The binder covers a mixed surface on coenzyme PQQ synthesis protein D (PqqD) from Candidatus Daviesbacteria: an exposed strand beside a hydrophobic pocket between helices, with charged side chains along the rim. The binder is a nanobody, numbered sequentially along its chain rather than by an antibody scheme. All structures and outcomes here are computed predictions, plausible but unverified by experiment.

Target sequence: MKYKINKGFITQKIGGKVTIFAGEESTLFTLNDTGAYIFQGIKLGWDKEKIISKLISIYDITEADAKKDLKLFIETLLEKNILAVK

Starting nanobody: QVQLVESGGGLVQAGGSLRLSCAASGFSIRHYIVHWYRQAPGKEREWVAAITGLLGLIHYADSVKGRFTISRDNAKNTVYLQMNSLKPEDTAVYYCNVEEVLDDGRRINYWGQGTQVTVSA

The two are predicted to dock like this:
Amino acid sequence: MKYKINKGFITQKIGGKVTIFAGEESTLFTLNDTGAYIFQGIKLGWDKEKIISKLISIYDITEADAKKDLKLFIETLLEKNILAVK
Amino acid sequence: QVQLVESGGGLVQAGGSLRLSCAASGFSIRHYIVHWYRQAPGKEREWVAAITGLLGLIHYADSVKGRFTISRDNAKNTVYLQMNSLKPEDTAVYYCNVEEVLDDGRRINYWGQGTQVTVSA
Repeated sequence: MKYKINKGFITQKIGGKVTIFAGEESTLFTLNDTGAYIFQGIKLGWDKEKIISKLISIYDITEADAKKDLKLFIETLLEKNILAVK
Repeated sequence: QVQLVESGGGLVQAGGSLRLSCAASGFSIRHYIVHWYRQAPGKEREWVAAITGLLGLIHYADSVKGRFTISRDNAKNTVYLQMNSLKPEDTAVYYCNVEEVLDDGRRINYWGQGTQVTVSA
């Protein structure tokens, strides 16, 4: 499934962290280094399996944990209207 | 069994700082949404800040942005709220909240008992 960044959100790298600005609401979100990397992968259209493989490798976690965290990340970004389903 | 214990509250003069802790047991805190909420006497509970999951999405309420910092120590299974430049308006009971999002979309919230922060003029 593919996602897009909704209008009104701008991403910028500040001090090594990716910051997402919501111009309409003046809202700020930050991501850690891995979150920034995965967010970029989502923007580039990486499939779910590729993202899960990256999380397992980076954190040395189970596939089940990686799936859970990816789902949480995506759902949170959708809830905040940062992402939408294409 | 999920348990959340807040600590670090107290009495401080305006302009001062406090660091709150939320220590978790019974689960690995890094896989969940962790919020700080606060409730002043006679007021509704107000959301303050959150740190979300392994990928570390962080967000603050406008009223605390730039003054408060949420962070997490995964080895200690603990989330912190560093509160700087405190104002009398920050006086409240501060609650740690862990939010679990279930497969069917339901959300379950676990609450700590709260820690009192009092900021004198």

CDR2 runs along the strand and reaches into the pocket, flanked by CDR1 and CDR3. Each round is compared with the parent sequence, the best design so far. Mutated residues always belong to the nanobody, and the residues they contact belong to the target.

## Round 1

Tyr32His/Leu54Tyr/Gly56Asp changes Leu54, which rests against target Tyr59 and Asp69, and two residues with only glancing contacts. Basically, the set pushes predicted binding far downward. No reliable complex emerges, though Asp56 might be repelled by the acidic target Asp69.

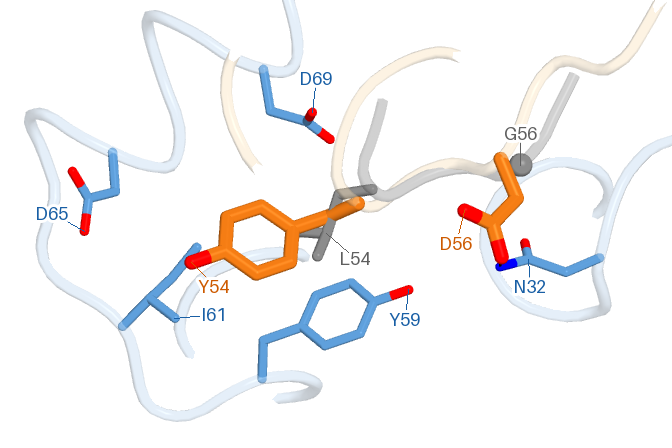
Leu54Tyr/Gly56Asp near target Asn32, Tyr59 and Asp69, with old side chains gray, new ones orange and target residues blue. Only one of the repeated predictions is pictured each time, with dashes for its possible hydrogen bonds; the text counts only contacts that most of the models share.

## Round 2

Leu55Val/Gly56Arg/Arg107Gly alters the leucine lying against target Thr34, Gly35, Ile38 and Phe73, the glycine beside the strand, and the arginine paired with Glu79. Here's the takeaway: predicted binding deteriorates sharply. The binder's placement is uncertain, but reduced pocket filling and a lost salt bridge are plausible costs.

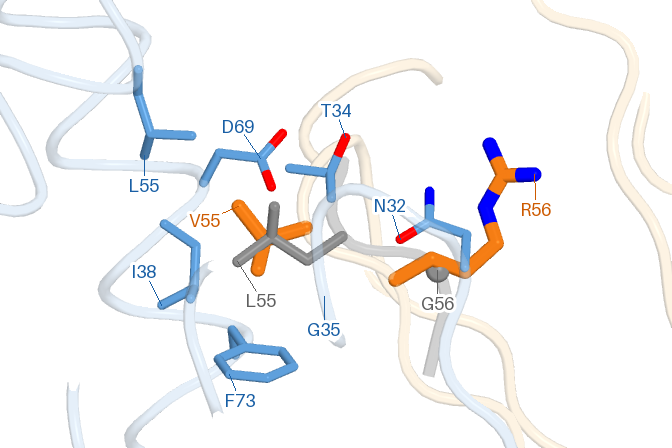
Leu55Val/Gly56Arg with target Asn32, Ile38 and Phe73.

## Round 3

Ile33Tyr/Thr52His/Val101Lys replaces three residues lying against target Leu72, with Thr52 also touching Thr76. The binding call is a large predicted weakening relative to the parent sequence. No dependable pose results; bulky or charged groups may suit this nonpolar helix face poorly.

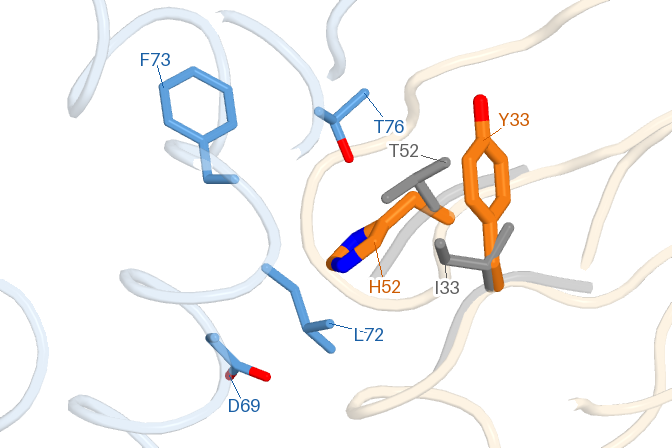
Ile33Tyr/Thr52His with target Leu72 and Thr76.

## Round 4

Gly53Phe/Leu54Lys/Leu55Asp changes both leucines at the pocket and a glycine that grazes target Asp69 and Leu72. This drives modelled binding steeply downward. Docking is unresolved, but burying aspartate beside target Ile38 and Phe73 would probably be costly.

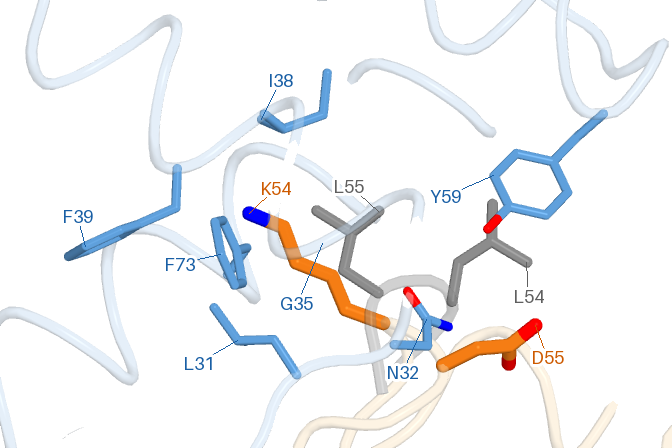
Leu54Lys/Leu55Asp laid onto the parent's pose, with target Ile38, Tyr59 and Phe73.

## Round 5

Gly56Val/Asp103Leu/Arg107Gly changes the glycine beside the strand and the CDR3 partners of target Lys71 and Glu79. The takeaway is that expected binding deteriorates badly. The model finds no convincing arrangement, perhaps because CDR3 loses charges that complement the helix.

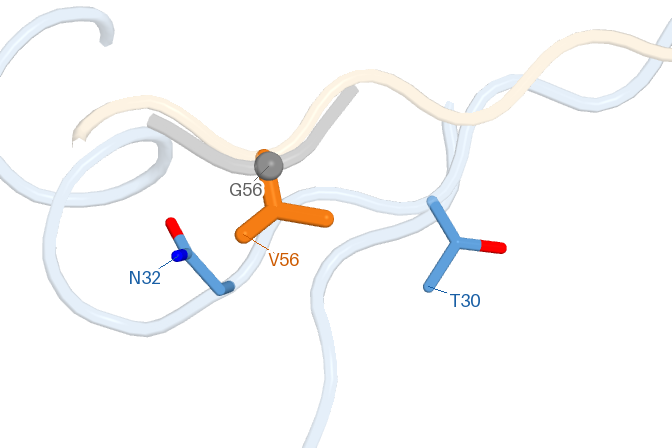
Gly56Val with target Thr30 and Asn32.

## Round 6

Gly53Ser/Leu55Asn/Leu102Ile changes the pocket leucine and residues skimming target Asp69, Leu72 and Lys71. Predicted binding is much weaker than for the parent sequence. The pose is uncertain. Asparagine is close to leucine in size, but its amide likely finds few partners in the pocket.

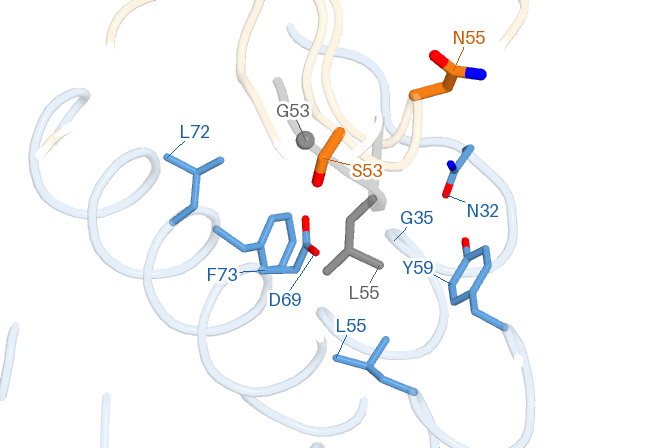
Gly53Ser/Leu55Asn laid onto the parent's pose, with target Asp69, Leu72 and Phe73.

## Round 7

In Tyr32Asn/Ile33Leu/Gly56Ile, the old Tyr32 brushes target Lys68 and Leu72, Ile33 leans on Leu72, and Gly56 skims the strand. Basically, these mutations push predicted binding downward.

Positions 32 and 33 keep their contacts. Ile56 takes over the backbone hydrogen bond to target Asn32 from binder Leu55, which gains pocket contacts, while binder Thr52 leaves Leu72. These shifts do not clearly explain the decline.

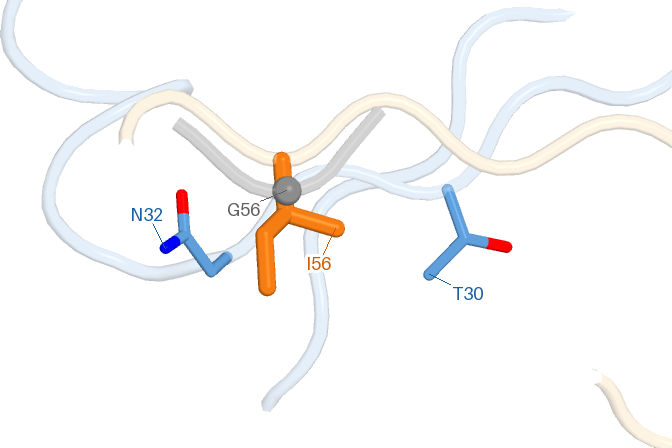
Gly56Ile with target Thr30 and Asn32.

## Round 8

Ile33Tyr/Gly53Gln/Leu55Tyr enlarges the pocket residue and two residues next to target Leu72. Here the takeaway is a severe drop in computed binding. With no trustworthy complex to inspect, crowding is only a possible cause.

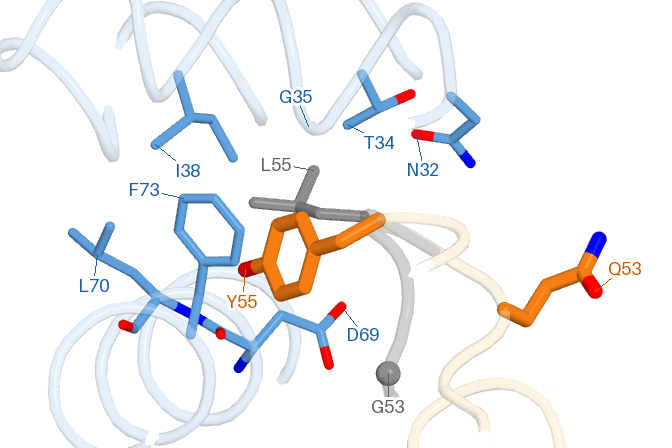
Gly53Gln/Leu55Tyr with target Ile38, Asp69 and Phe73.

## Round 9

Thr52Arg/Leu55Ile/Leu102Pro changes the threonine against target Leu72 and Thr76, the pocket leucine, and a light contact with Lys71. The predicted call is greatly weakened binding. No stable placement is found. Arginine may crowd the helix and proline may distort CDR3, so the conservative isoleucine cannot be judged here.

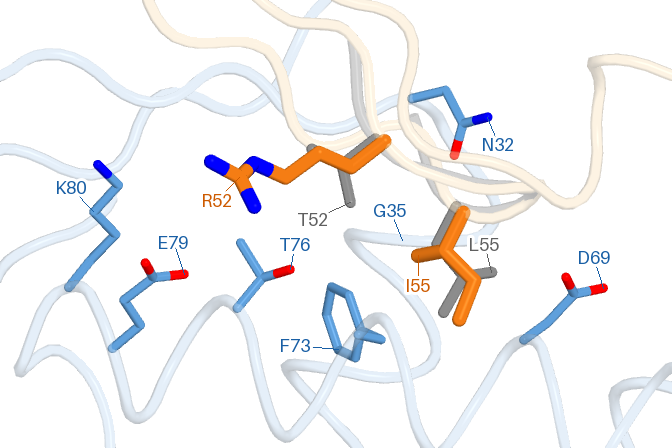
Thr52Arg/Leu55Ile with target Phe73, Thr76 and Glu79.

## Round 10

Arg30Asn/Thr52Leu/Leu55Gln changes the same threonine and pocket leucine, plus an arginine grazing target Ile61 and Asp69. Together they send expected binding far downward. The complex is poorly defined; a polar amide in the pocket is again a suspect.

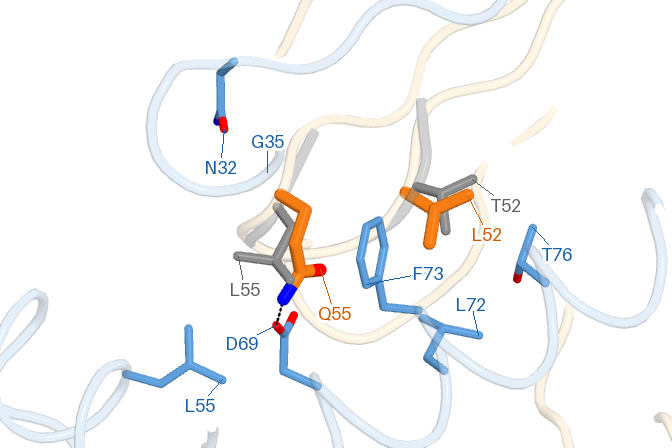
Thr52Leu/Leu55Gln with target Leu72, Phe73 and Thr76.

## Round 11

Tyr32Glu/Leu54Asn/Leu102Val replaces the leucine against target Tyr59 and Asp69, and two residues lightly touching the helix around Lys68 and Lys71. The takeaway: predicted binding deteriorates.

Glu32 gains a salt bridge to target Lys68 and Asn54 hydrogen-bonds to Asp69, while Val102 loses contact. Binder Leu55 loses Ile38 and its backbone bond to Asn32, and binder Asp103 loses its bond to Lys71. The new polar contacts apparently fail to compensate.

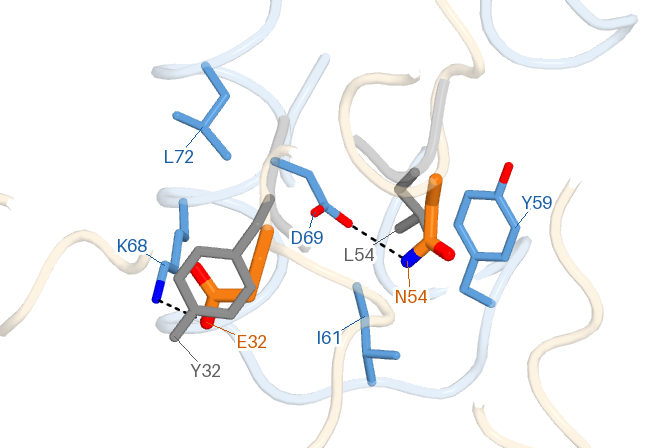
Tyr32Glu/Leu54Asn with target Tyr59, Lys68 and Asp69.

## Round 12

His31Ser/Gly53Ser/Leu55Tyr changes Gly53, the pocket leucine, and a histidine that touches target Asp65 and hydrogen-bonds to Asp69. Relative to the parent sequence, modelled binding is far weaker. No credible pose emerges. As in round 8, a side chain at 53 accompanies tyrosine at 55, and either could obstruct the fit.

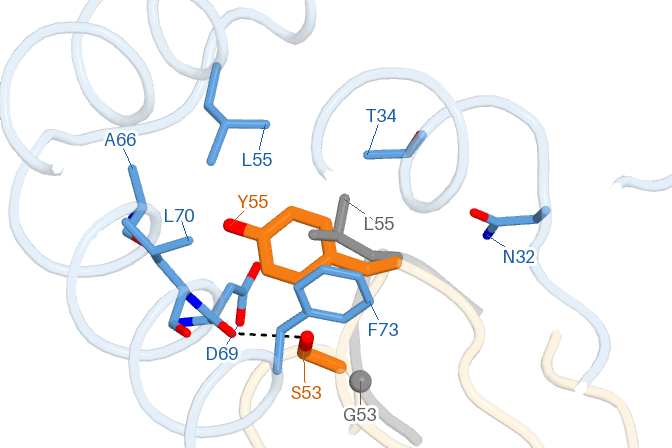
Gly53Ser/Leu55Tyr with target Asp69, Leu70 and Phe73.

## Round 13

Leu54Phe/Gly56Ser/Val101Ile changes the leucine against target Tyr59 and Asp69, the glycine beside the strand, and the valine on Leu72. Basically, the combination pushes predicted binding upward, and it becomes the parent sequence.

Phe54 keeps that packing and adds target Thr34. Ser56 hydrogen-bonds to Asn32 through both side chain and backbone, replacing binder Leu55's backbone bond. Ile101 only grazes Glu75 and Glu79. In CDR1, Arg30 gains a salt bridge to Asp69 and His31 a hydrogen bond to Asp65.

Ile56 made similar backbone bonds, so serine's hydroxyl may be what helps, along with the broader ring at 54. None of these mutations is tested alone.

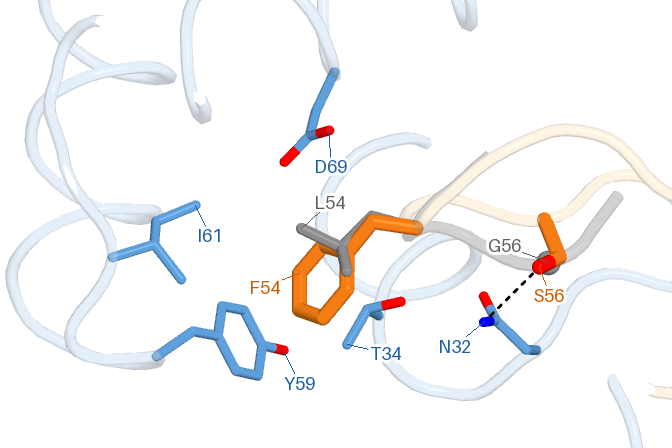
Leu54Phe/Gly56Ser with target Asn32, Thr34, Tyr59 and Asp69.

## Round 14

Leu55Ile/Ile58Met/Ile101Met changes the pocket leucine, the isoleucine paired with the backbone of target Thr30, and the light contact near Glu75. Here's the takeaway: predicted binding improves, and all three mutations carry forward.

Ile55 keeps the pocket contacts except Gly35, while binder Phe54 loses a backbone hydrogen bond to Thr34. Met58 retains the strand pairing and extends over Leu31 and Asn32, and Met101 settles against Glu75. The reach of these flexible methionines may explain the gain. Isoleucine is evidently tolerated at 55 here, which suggests that its companions hurt round 9.

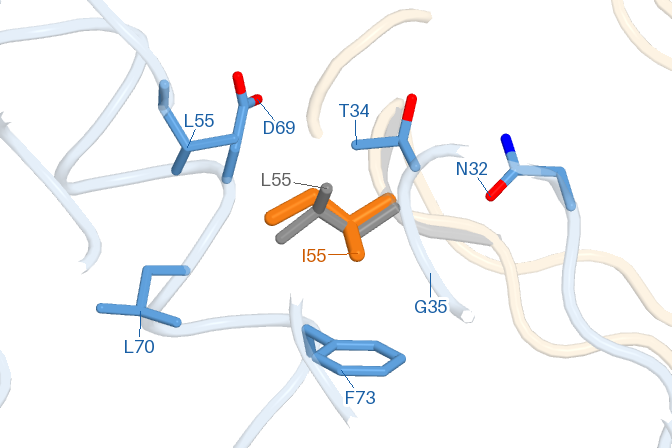
Leu55Ile with target Thr34, Leu55, Asp69 and Phe73.

## Round 15

His31Glu/Ile33Leu/Arg107Asp changes the histidine bonded to target Asp65 and Asp69, the isoleucine on Leu72, and the arginine bridging to Glu79. The call is much weaker predicted binding than the parent sequence.

Glu31 pairs with target Lys68 but sits near the like-charged Asp65. Leu33 hardly reaches Leu72, and Asp107 has no lasting contact. Despite some added packing by CDR2, acids facing an acidic rim are the likely problem.

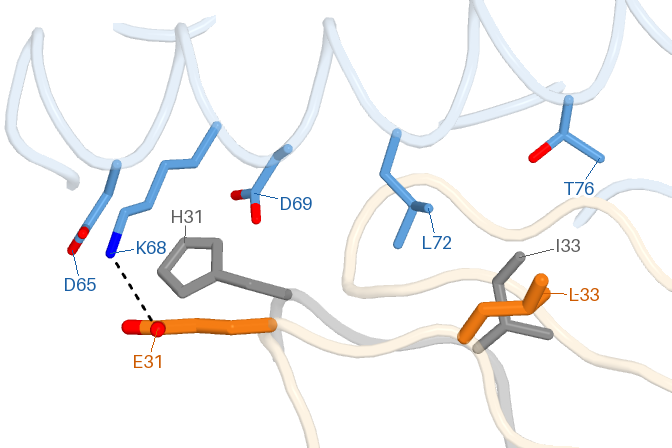
His31Glu/Ile33Leu with target Asp65, Lys68, Asp69 and Leu72.

## Round 16

Ile55Ala/Leu57Val/Met58Tyr changes the pocket isoleucine, the leucine against target Phe29, Leu31 and Leu77, and the methionine along the strand. This pushes computed binding sharply downward.

Ala55 no longer reaches target Ile38 or Leu55. Val57 keeps its contacts and adds Phe73 and Thr76, while Tyr58 hydrogen-bonds to Lys17 but gives up Leu31 and Asn32. An underfilled pocket and less strand coverage probably outweigh the additions.

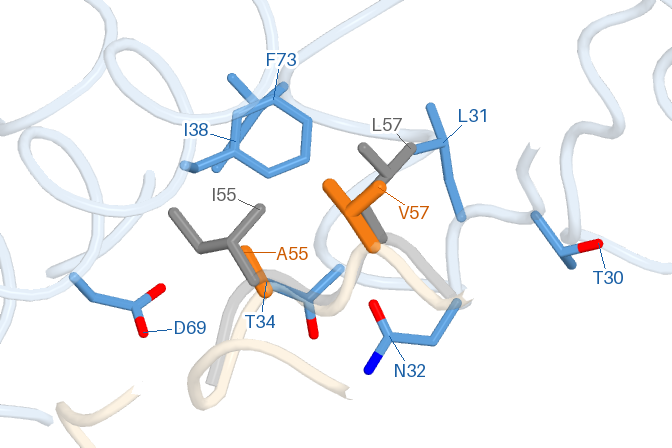
Ile55Ala/Leu57Val with target Leu31, Ile38 and Phe73.

## Round 17

Tyr32Arg/Gly53Thr/Arg107Leu replaces two residues brushing target Leu72 and the partner of Glu79. The takeaway is a steep fall in expected binding. No reliable pose remains; crowding at 53 and the missing salt bridge could both contribute.

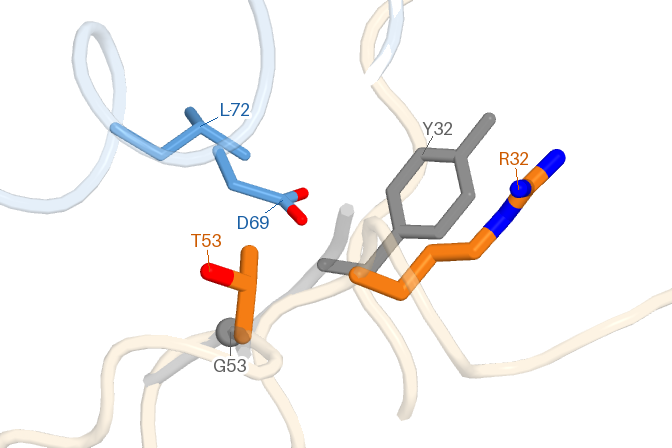
Tyr32Arg/Gly53Thr with target Asp69 and Leu72.

## What the predictions favor

The best design comes from round 14 and carries Leu54Phe/Leu55Ile/Gly56Ser/Ile58Met/Val101Met. Its interface is confidently modelled, and its predicted binding is far better than the starting nanobody's.

Final nanobody: QVQLVESGGGLVQAGGSLRLSCAASGFSIRHYIVHWYRQAPGKEREWVAAITGFISLMHYADSVKGRFTISRDNAKNTVYLQMNSLKPEDTAVYYCNVEEMLDDGRRINYWGQGTQVTVSA

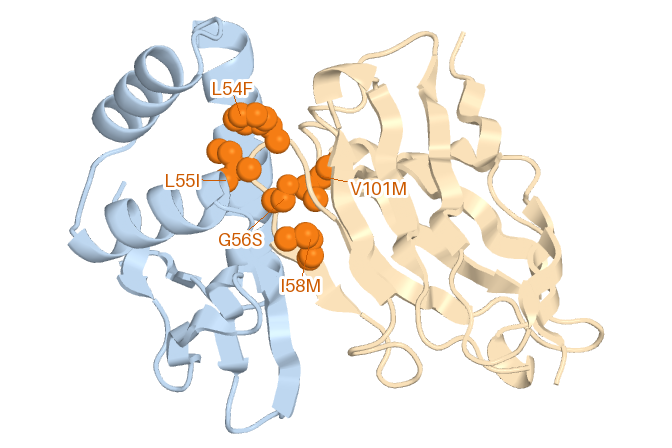
The final complex, with the target pale blue, the binder pale orange and side chains that differ from the start as orange spheres.

The predictions favor an interface carried by CDR2. Binder position 55 suits leucine or isoleucine, reaching target Ile38, Leu55 and Phe73. Beside it, Phe54 covers Thr34 and Tyr59, a small hydrogen-bonding Ser56 engages Asn32, Leu57 fills the patch at Phe29, Leu31 and Leu77, and Met58 follows the strand.

On the helix, they favor binder Ile33 against Leu72 and Met101 against Glu75. The rim calls for complementary partners: binder Arg30 and His31 at Asp69 and Asp65, Asp103 at Lys71, and Arg107 at Glu79.

They disfavor polar, undersized or tyrosine side chains at 55, acids at 31 or 107, and anything larger than the existing Thr52 and Gly53. Every replacement of binder Tyr32, Ile33 or Arg107 also occurs in a design predicted to bind less well. Because mutations always come in groups, these preferences remain inferences about each position.